Changing a nanobody against an EthD domain-containing protein

The target was an EthD domain-containing protein from an unclassified Microbacterium: MAEQKRRGLLHVQMDIAPEHEDELNTWYWQEHLPERLAVPGFLSGRRFEIVDGGPPKYLAIYDLEDVSVLDSPEYQRLINPPDPRTKEIGRMLNTNIRRVYVEIPRLEA

The starting nanobody, numbered sequentially along its chain, was: QVQLVESGGGLVQAGGSLRLSCAASRSDPNIRINGWYRQAPGKQRELVADIKILGRLNYADSVKGRFTIARDNAKNTAYLQMNSLKPEDTAVYYCNALNLIVDAWGLWGQGTQVTVSS

Predicted complex (target, then binder):
């Protein structure tokens, strides 16, 4: 049976102390999200703030052409090594939940 | 804070075998060890083997059929079994991991020397 190419999803939740939220949000919009969206195969990226269900407060969702985008040289160059701002932000996080998913194909006739 | 520790290197005769290990300095569910690289004197660091996002094992052409990578997620440890070693395999071997904080970023070990005598 041939393996089908499936859309991917990168799901990241995080919390940070209130005094660092402005720094997190500024960095995310100005640097982090644009860098990720420039990687071929990052199709979209959106950020959300929780309204119900408890922490973590922030969610980022990226649609990927497929999960192998995360193996790509372009993505690997951004993360290995990461820039100092990314490491600094990471040290401030109270919570970080990262998940990678593949879409479950719809059953068709 | 979290450090990767390689072990299992040493001196071996051509045709011999070595098994390298890489472990995180403490248990951390955010650390995922993904691969092995090597660097010979005067050369650039090159990929030896890694484990791709969907679990596929990937090897440099020069080591295919001789080296096997494995990962034990429960122990947060990775292994490189090196068989049929050749003098050209002489290098410092480094393991690489991802810290899955924020999005992700790479971590490197300090390296372990492998020397293959003819």
């Amino acid at each position: 049976m041939a393996e089908q190419k499936r859309r991917g999803l990168l799901h990241v939740q995080m919390d940070i102390a209130p005094e660092h939220e402005d720094e997190l949000n500024t960095w995310y919009w100005q640097e982090h999200l644009p860098e990720r969206l420039a990687v071929p195969g990052f199709l979209s990226g959106r950020r959300f703030e929780i309204v119900d269900g408890g922490p973590p407060k922030y969610l980022a969702i990226y649609d990927l052409e497929d999960v192998s985008v995360l193996d790509s040289p372009e993505y690997q160059r951004l993360i290995n090594p990461p820039d100092p701002r990314t490491k600094e932000i990471g040290r401030m996080l109270n919570t970080n939940i990262r998940r990678v998913y593949v879409e479950i194909p719809r059953l068709e006739a | 804070q979290v450090q990767l520790v390689e072990s299992g290197g040493g001196l071996v005769q051509a045709g011999g075998s070595l098994r390298l290990s890489c472990a995180a300095s403490r248990s951390d569910p955010n650390i995922r060890i993904n691969g092995w690289y090597r660097q010979a004197p005067g050369k650039q660091r090159e990929l030896v083997a890694d484990i791709k996002i969907l679990g596929r094992l990937n090897y440099a052409d020069s080591v295919k059929g001789r080296f096997t990578i494995a990962r034990d997620n429960a122990k947060n440890t990775a292994y490189l079994q090196m068989n049929s070693l050749k003098p050209e395999d002489t290098a410092v071997y480094y393991c690489n991991a991802l810290n899955l904080i924020v999005d992700a970023w790479g971590l490197w070990g300090q390296g372990t020397q492998v020397t293959v005598s003819s």

All structures here were computed, and every outcome came from comparing predicted interfaces rather than from measurement.

The first candidate combined V102E and W105D in CDR3, and the thing to know is that it greatly weakened the predicted interaction. Binder Val102 had rested against target Met14, and Trp105 against target Pro82, Thr86, Lys87 and Gly90. No reliable pose emerged, perhaps because carboxylates are costly to bury where nonpolar side chains once sat.

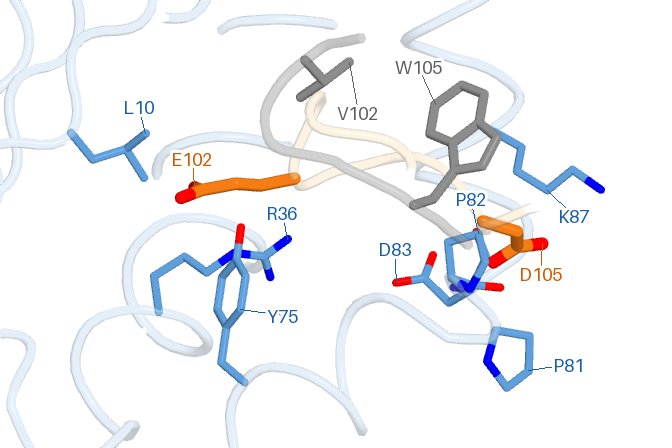
V102E and W105D are overlaid on the earlier pose near target Arg36, Pro82 and Lys87, with old side chains gray, new ones orange and target residues blue. Only one of the repeated predictions is pictured each time, with dashes for its possible hydrogen bonds; the description keeps to bonds found in a majority of the models.

Against the target, the L54T and N96R candidate was predicted to perform far worse than the parent sequence, meaning the best design so far. Leu54 in CDR2 had touched target Val67, while binder Asn96 in CDR3 had grazed target Asn80. Lost nonpolar surface or a bulky new charge could have been responsible, but the complex was too uncertain to tell.

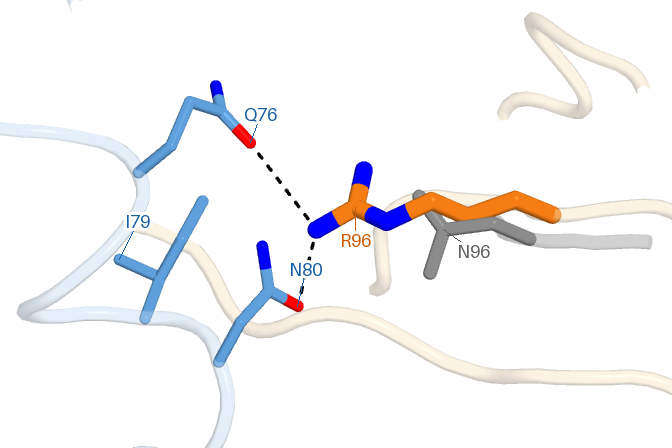
N96R is shown with target Gln76, Ile79 and Asn80.

Once K52H and W105G were introduced, the nanobody became a much weaker predicted binder. Lys52 in CDR2 had lain against target Asp71, and histidine is shorter and mostly uncharged. Glycine removed the broad ring of binder Trp105 altogether. With no dependable pose, neither loss could be singled out.

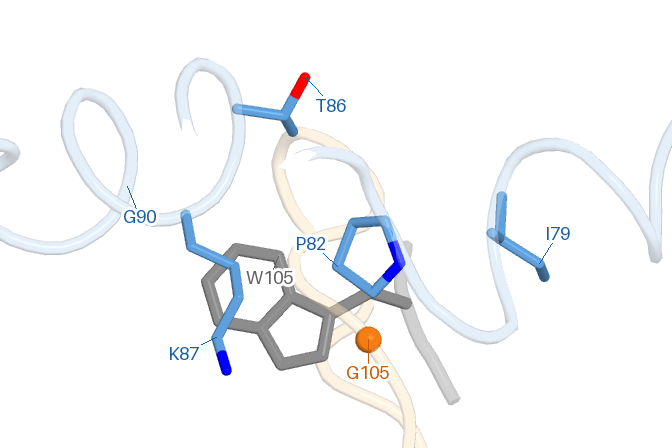
W105G is shown with target Pro82, Thr86, Lys87 and Gly90.

Together, K52L, I101Y and W105E weakened the predicted interaction. Binder Leu52 still met target Asp71, while Tyr101 in CDR3 kept target Asn96 but lost Gly90. Binder Glu105 retained target Pro82 and formed a salt bridge with Lys87, but gave up Thr86 and Gly90. The new charge pair apparently did not repay the lost packing.

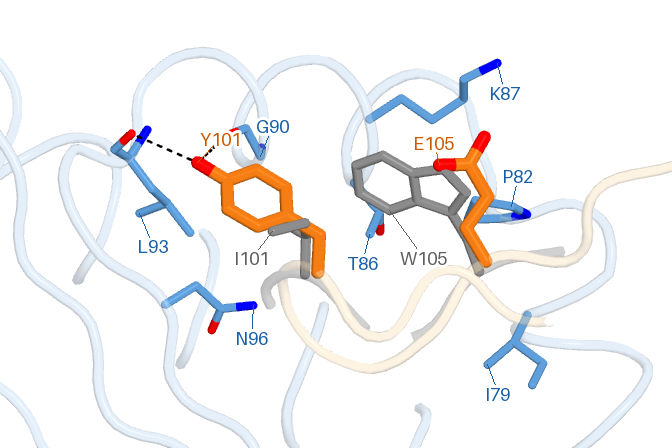
W105E and I101Y are shown with target Pro82, Lys87, Gly90 and Asn96.

The I53V, I101E and G106A candidate performed far worse than the parent sequence in the predictions. Ile53 in CDR2 had nestled against target Val67 and Asp71, and binder Ile101 against target Gly90 and Asn96. Gly106 in CDR3 had shared a backbone hydrogen bond with target Ile79. With all three sites altered and no trustworthy pose, the cause stayed unresolved.

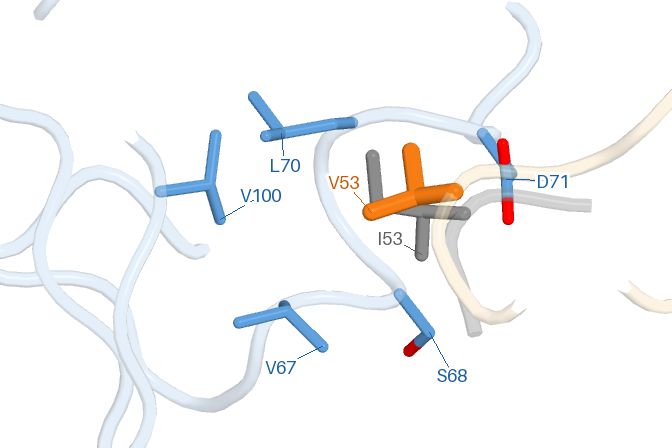
I53V is shown with target Val67, Leu70 and Asp71.

With L100E and D103S in CDR3, the nanobody became a weaker predicted binder. Binder Glu100 kept the backbone hydrogen bond to target Asn96 and added a salt bridge to Arg98. Binder Asp103, however, had formed a salt bridge with target Arg36 and hydrogen bonds with Tyr75 and Arg98, whereas Ser103 only brushed target Pro82. Losing that network probably outweighed the gain.

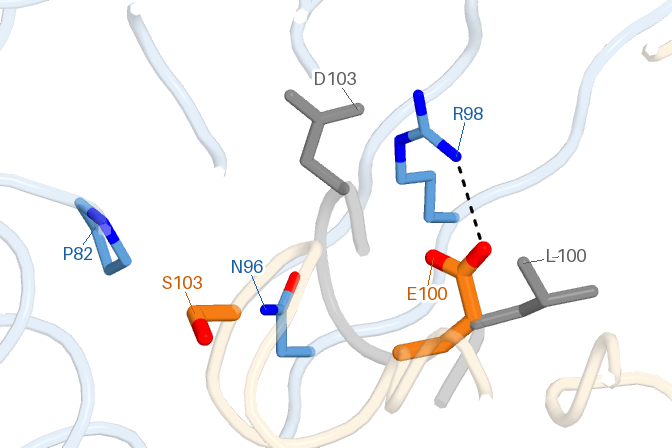
D103S and L100E are shown near target Pro82, Asn96 and Arg98, with the old binder overlaid on the new pose.

The thing to know about L54F with N96Y is that it weakened the modelled interaction. Binder Phe54 kept target Val67 and also reached the target's Val102, while binder Tyr96 turned a glancing contact with target Asn80 into packing and a hydrogen bond. These added contacts did not explain the decline.

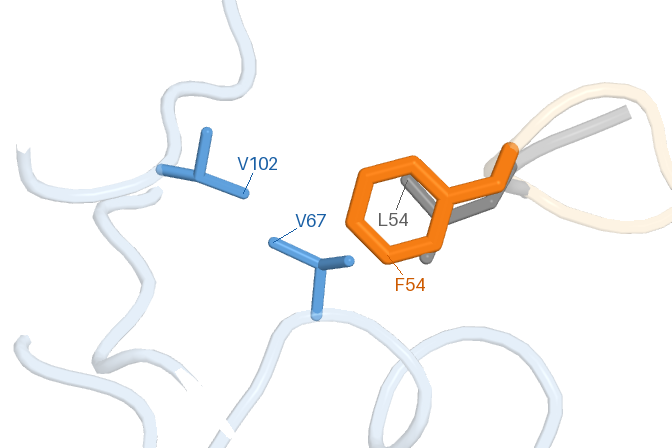
L54F is shown with target Val67 and Val102.

Against the target, the A104G and W105Q candidate was predicted to perform better than the parent sequence, and took its place. Binder position 104, in CDR3, only skimmed the target before and after. Binder Gln105 covered less than tryptophan had, but held target Pro82 and hydrogen-bonded to the Thr86 backbone. Binder Asn96 also gained a hydrogen bond to target Asn80. Glycine's flexibility or glutamine's slimmer, polar side chain may have helped the loop settle.

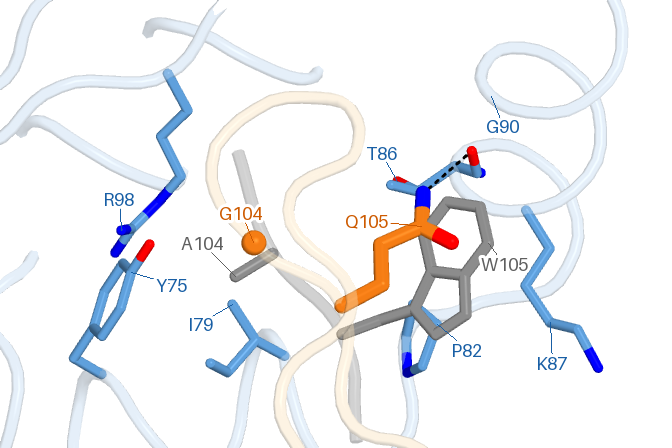
W105Q and A104G are shown with target Ile79, Pro82 and Thr86.

Once I31V, L100M and Q105Y were introduced, the nanobody became a tighter predicted binder, and all three changes were carried forward. Binder position 31, in CDR1, made no lasting contact either way, and Met100 reproduced leucine's contacts with target Asn96 and Arg98. Binder Tyr105 lost the bond to target Thr86 but lay against Pro82 and Lys87, whose hydrocarbon portions can suit an aromatic ring. Meanwhile, binder Val102 traded target Met14 for His32 and Thr86. No single change could take the credit.

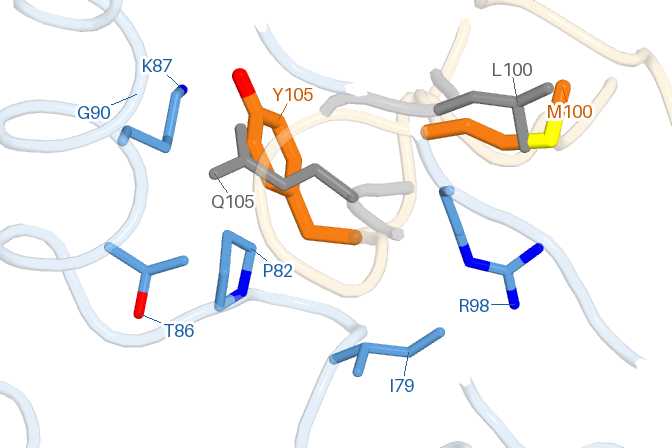
Q105Y and L100M are shown with target Pro82, Lys87 and Arg98.

Combining G104D, Y105L and G106N sharply weakened the predicted interaction and left no credible pose. Binder Tyr105 had covered target Pro82 and Lys87, flanked by glycines near target Ile79. Removing the ring while giving both neighbours side chains may have cost packing and restricted the loop's shape.

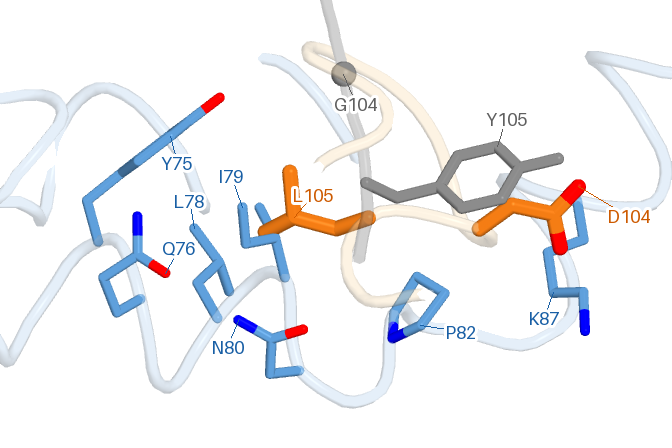
Y105L and G104D are overlaid on the earlier pose near target Ile79, Pro82 and Lys87.

The D103S and Y105L candidate was predicted to fare far worse than the parent sequence. Binder Asp103 had by now added target His32 to its partners Arg36, Tyr75 and Arg98, a network that short, neutral serine was unlikely to sustain. The nanobody could not be placed reliably, and losing its Tyr105 ring may also have mattered.

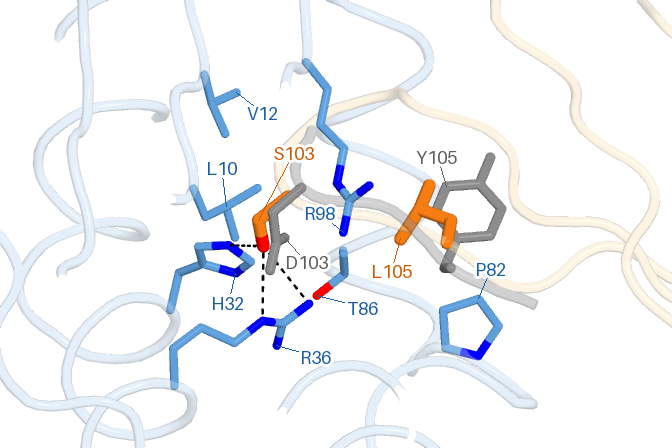
D103S and Y105L are shown with target His32, Arg36, Pro82 and Arg98.

After L98T and G104S in CDR3, the nanobody became a much weaker predicted binder, with no settled pose. Binder Leu98 and Gly104 had made only faint contacts, including with target Ile79 and Arg98, which explained little. These residues may instead have supported the loop's conformation.

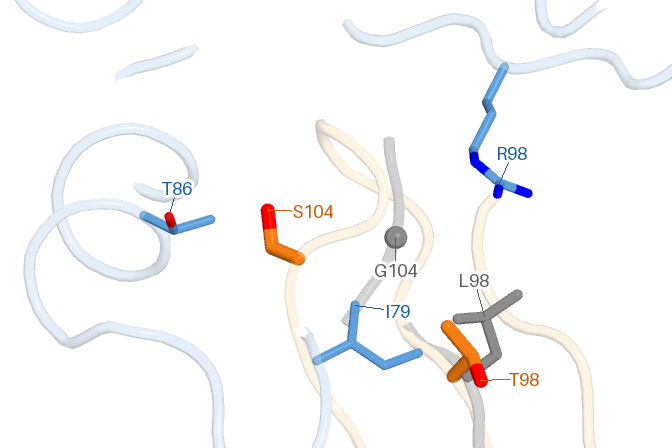
G104S and L98T are shown with target Ile79, Thr86 and Arg98.

The thing to know about N99Y with I101V is that it strengthened the predicted interaction, giving a new parent sequence. Binder position 99, in CDR3, had no persistent target contact as either residue, and Val101 met target Gly90 just as isoleucine had. The contacts did not account for the gain.

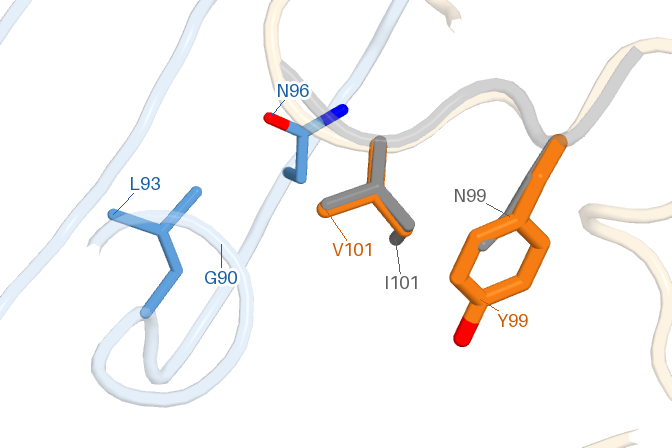
I101V and N99Y are shown with target Gly90, Leu93 and Asn96.

Against the target, the I53K and M100V candidate was computed to perform far worse than the parent sequence. Binder Lys53 kept target Val67 and Leu70 and formed a salt bridge with Asp71, but lost target Val100 and the backbone hydrogen bond to Asp71. The binder's own Val100 stayed against target Arg98 but lost its backbone bond to target Asn96. Those bonds may have been worth more than the salt bridge and the packing gained elsewhere in CDR3.

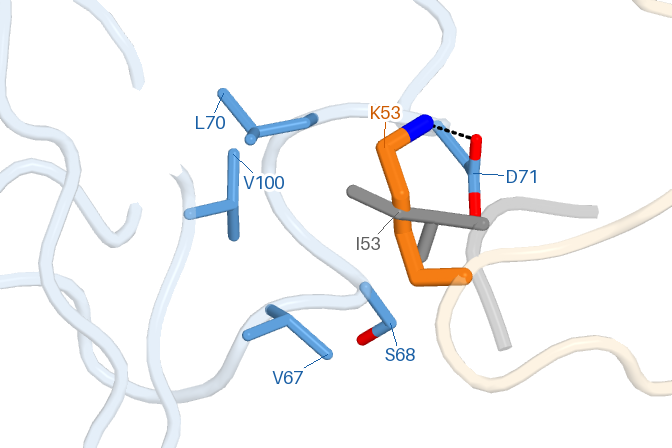
I53K is shown with target Val67, Leu70, Asp71 and Val100.

Once V102G and G106R were introduced, predicted binding became far weaker. Binder Gly102 kept the backbone bond to target Asn96 but no longer reached His32 or Thr86. Binder Arg106 preserved the bond to target Ile79 and added contacts with Gln76 and Asn80, while binder Asn96 lost its bond to that same Asn80. The space vacated by valine, or crowding by arginine, plausibly outweighed the additions.

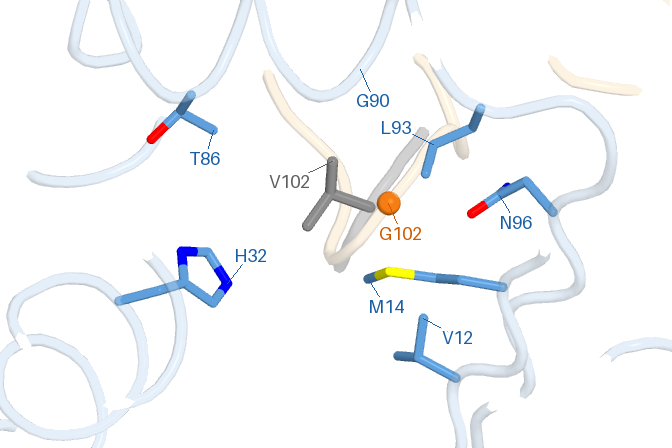
V102G is shown with target Met14, His32, Thr86 and Asn96.

Together, M100Q and G104Y greatly weakened the modelled interaction, and no convincing pose remained. Binder Met100 had lain along target Arg98, and Gly104 had sat lightly beside target Tyr75 and Ile79. Tyrosine may have been too large there, although the more polar glutamine could also have contributed.

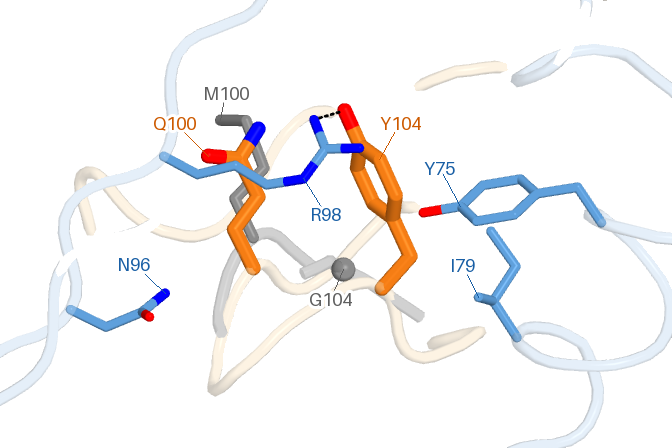
G104Y and M100Q are shown with target Tyr75, Ile79, Asn96 and Arg98.

The best design overall carried I31V, N99Y, L100M, I101V, A104G and W105Y. It had a confidently modelled interface and was predicted to perform far better than the starting nanobody.

Its sequence was: QVQLVESGGGLVQAGGSLRLSCAASRSDPNVRINGWYRQAPGKQRELVADIKILGRLNYADSVKGRFTIARDNAKNTAYLQMNSLKPEDTAVYYCNALYMVVDGYGLWGQGTQVTVSS

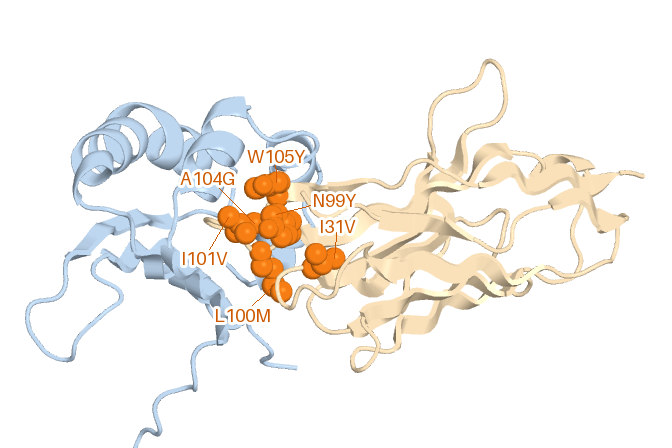
The whole final complex is shown with the target pale blue, the binder pale orange and side chains that differ from the start as orange spheres.

The predictions favored an interface carried mainly by CDR3, although changes always came in groups, so each preference remained an inference. At its centre, binder Asp103 supplied a carboxylate for target Arg36, His32 and Tyr75. Before it, the favored side chains were nonpolar: Met100 along target Arg98, Val101 against target Gly90, and Val102 against target His32 and Thr86, with backbone bonds to target Asn96. After it, they favored glycines at binder positions 104 and 106 around a neutral residue able to hydrogen-bond, best of all Tyr105 against target Pro82 and Lys87. In CDR2, aliphatic Ile53 and Leu54 suited the patch around target Val67, while binder Asn96 and framework Trp108 hydrogen-bonded to target Asn80.

The predictions disfavored candidates that removed binder Asp103, put acids at positions 100 to 102 or 105, stripped the side chain from 102 or 105, placed leucine at 105, or enlarged either glycine. They favored keeping the existing packing and backbone hydrogen bonds over trading them for new salt bridges.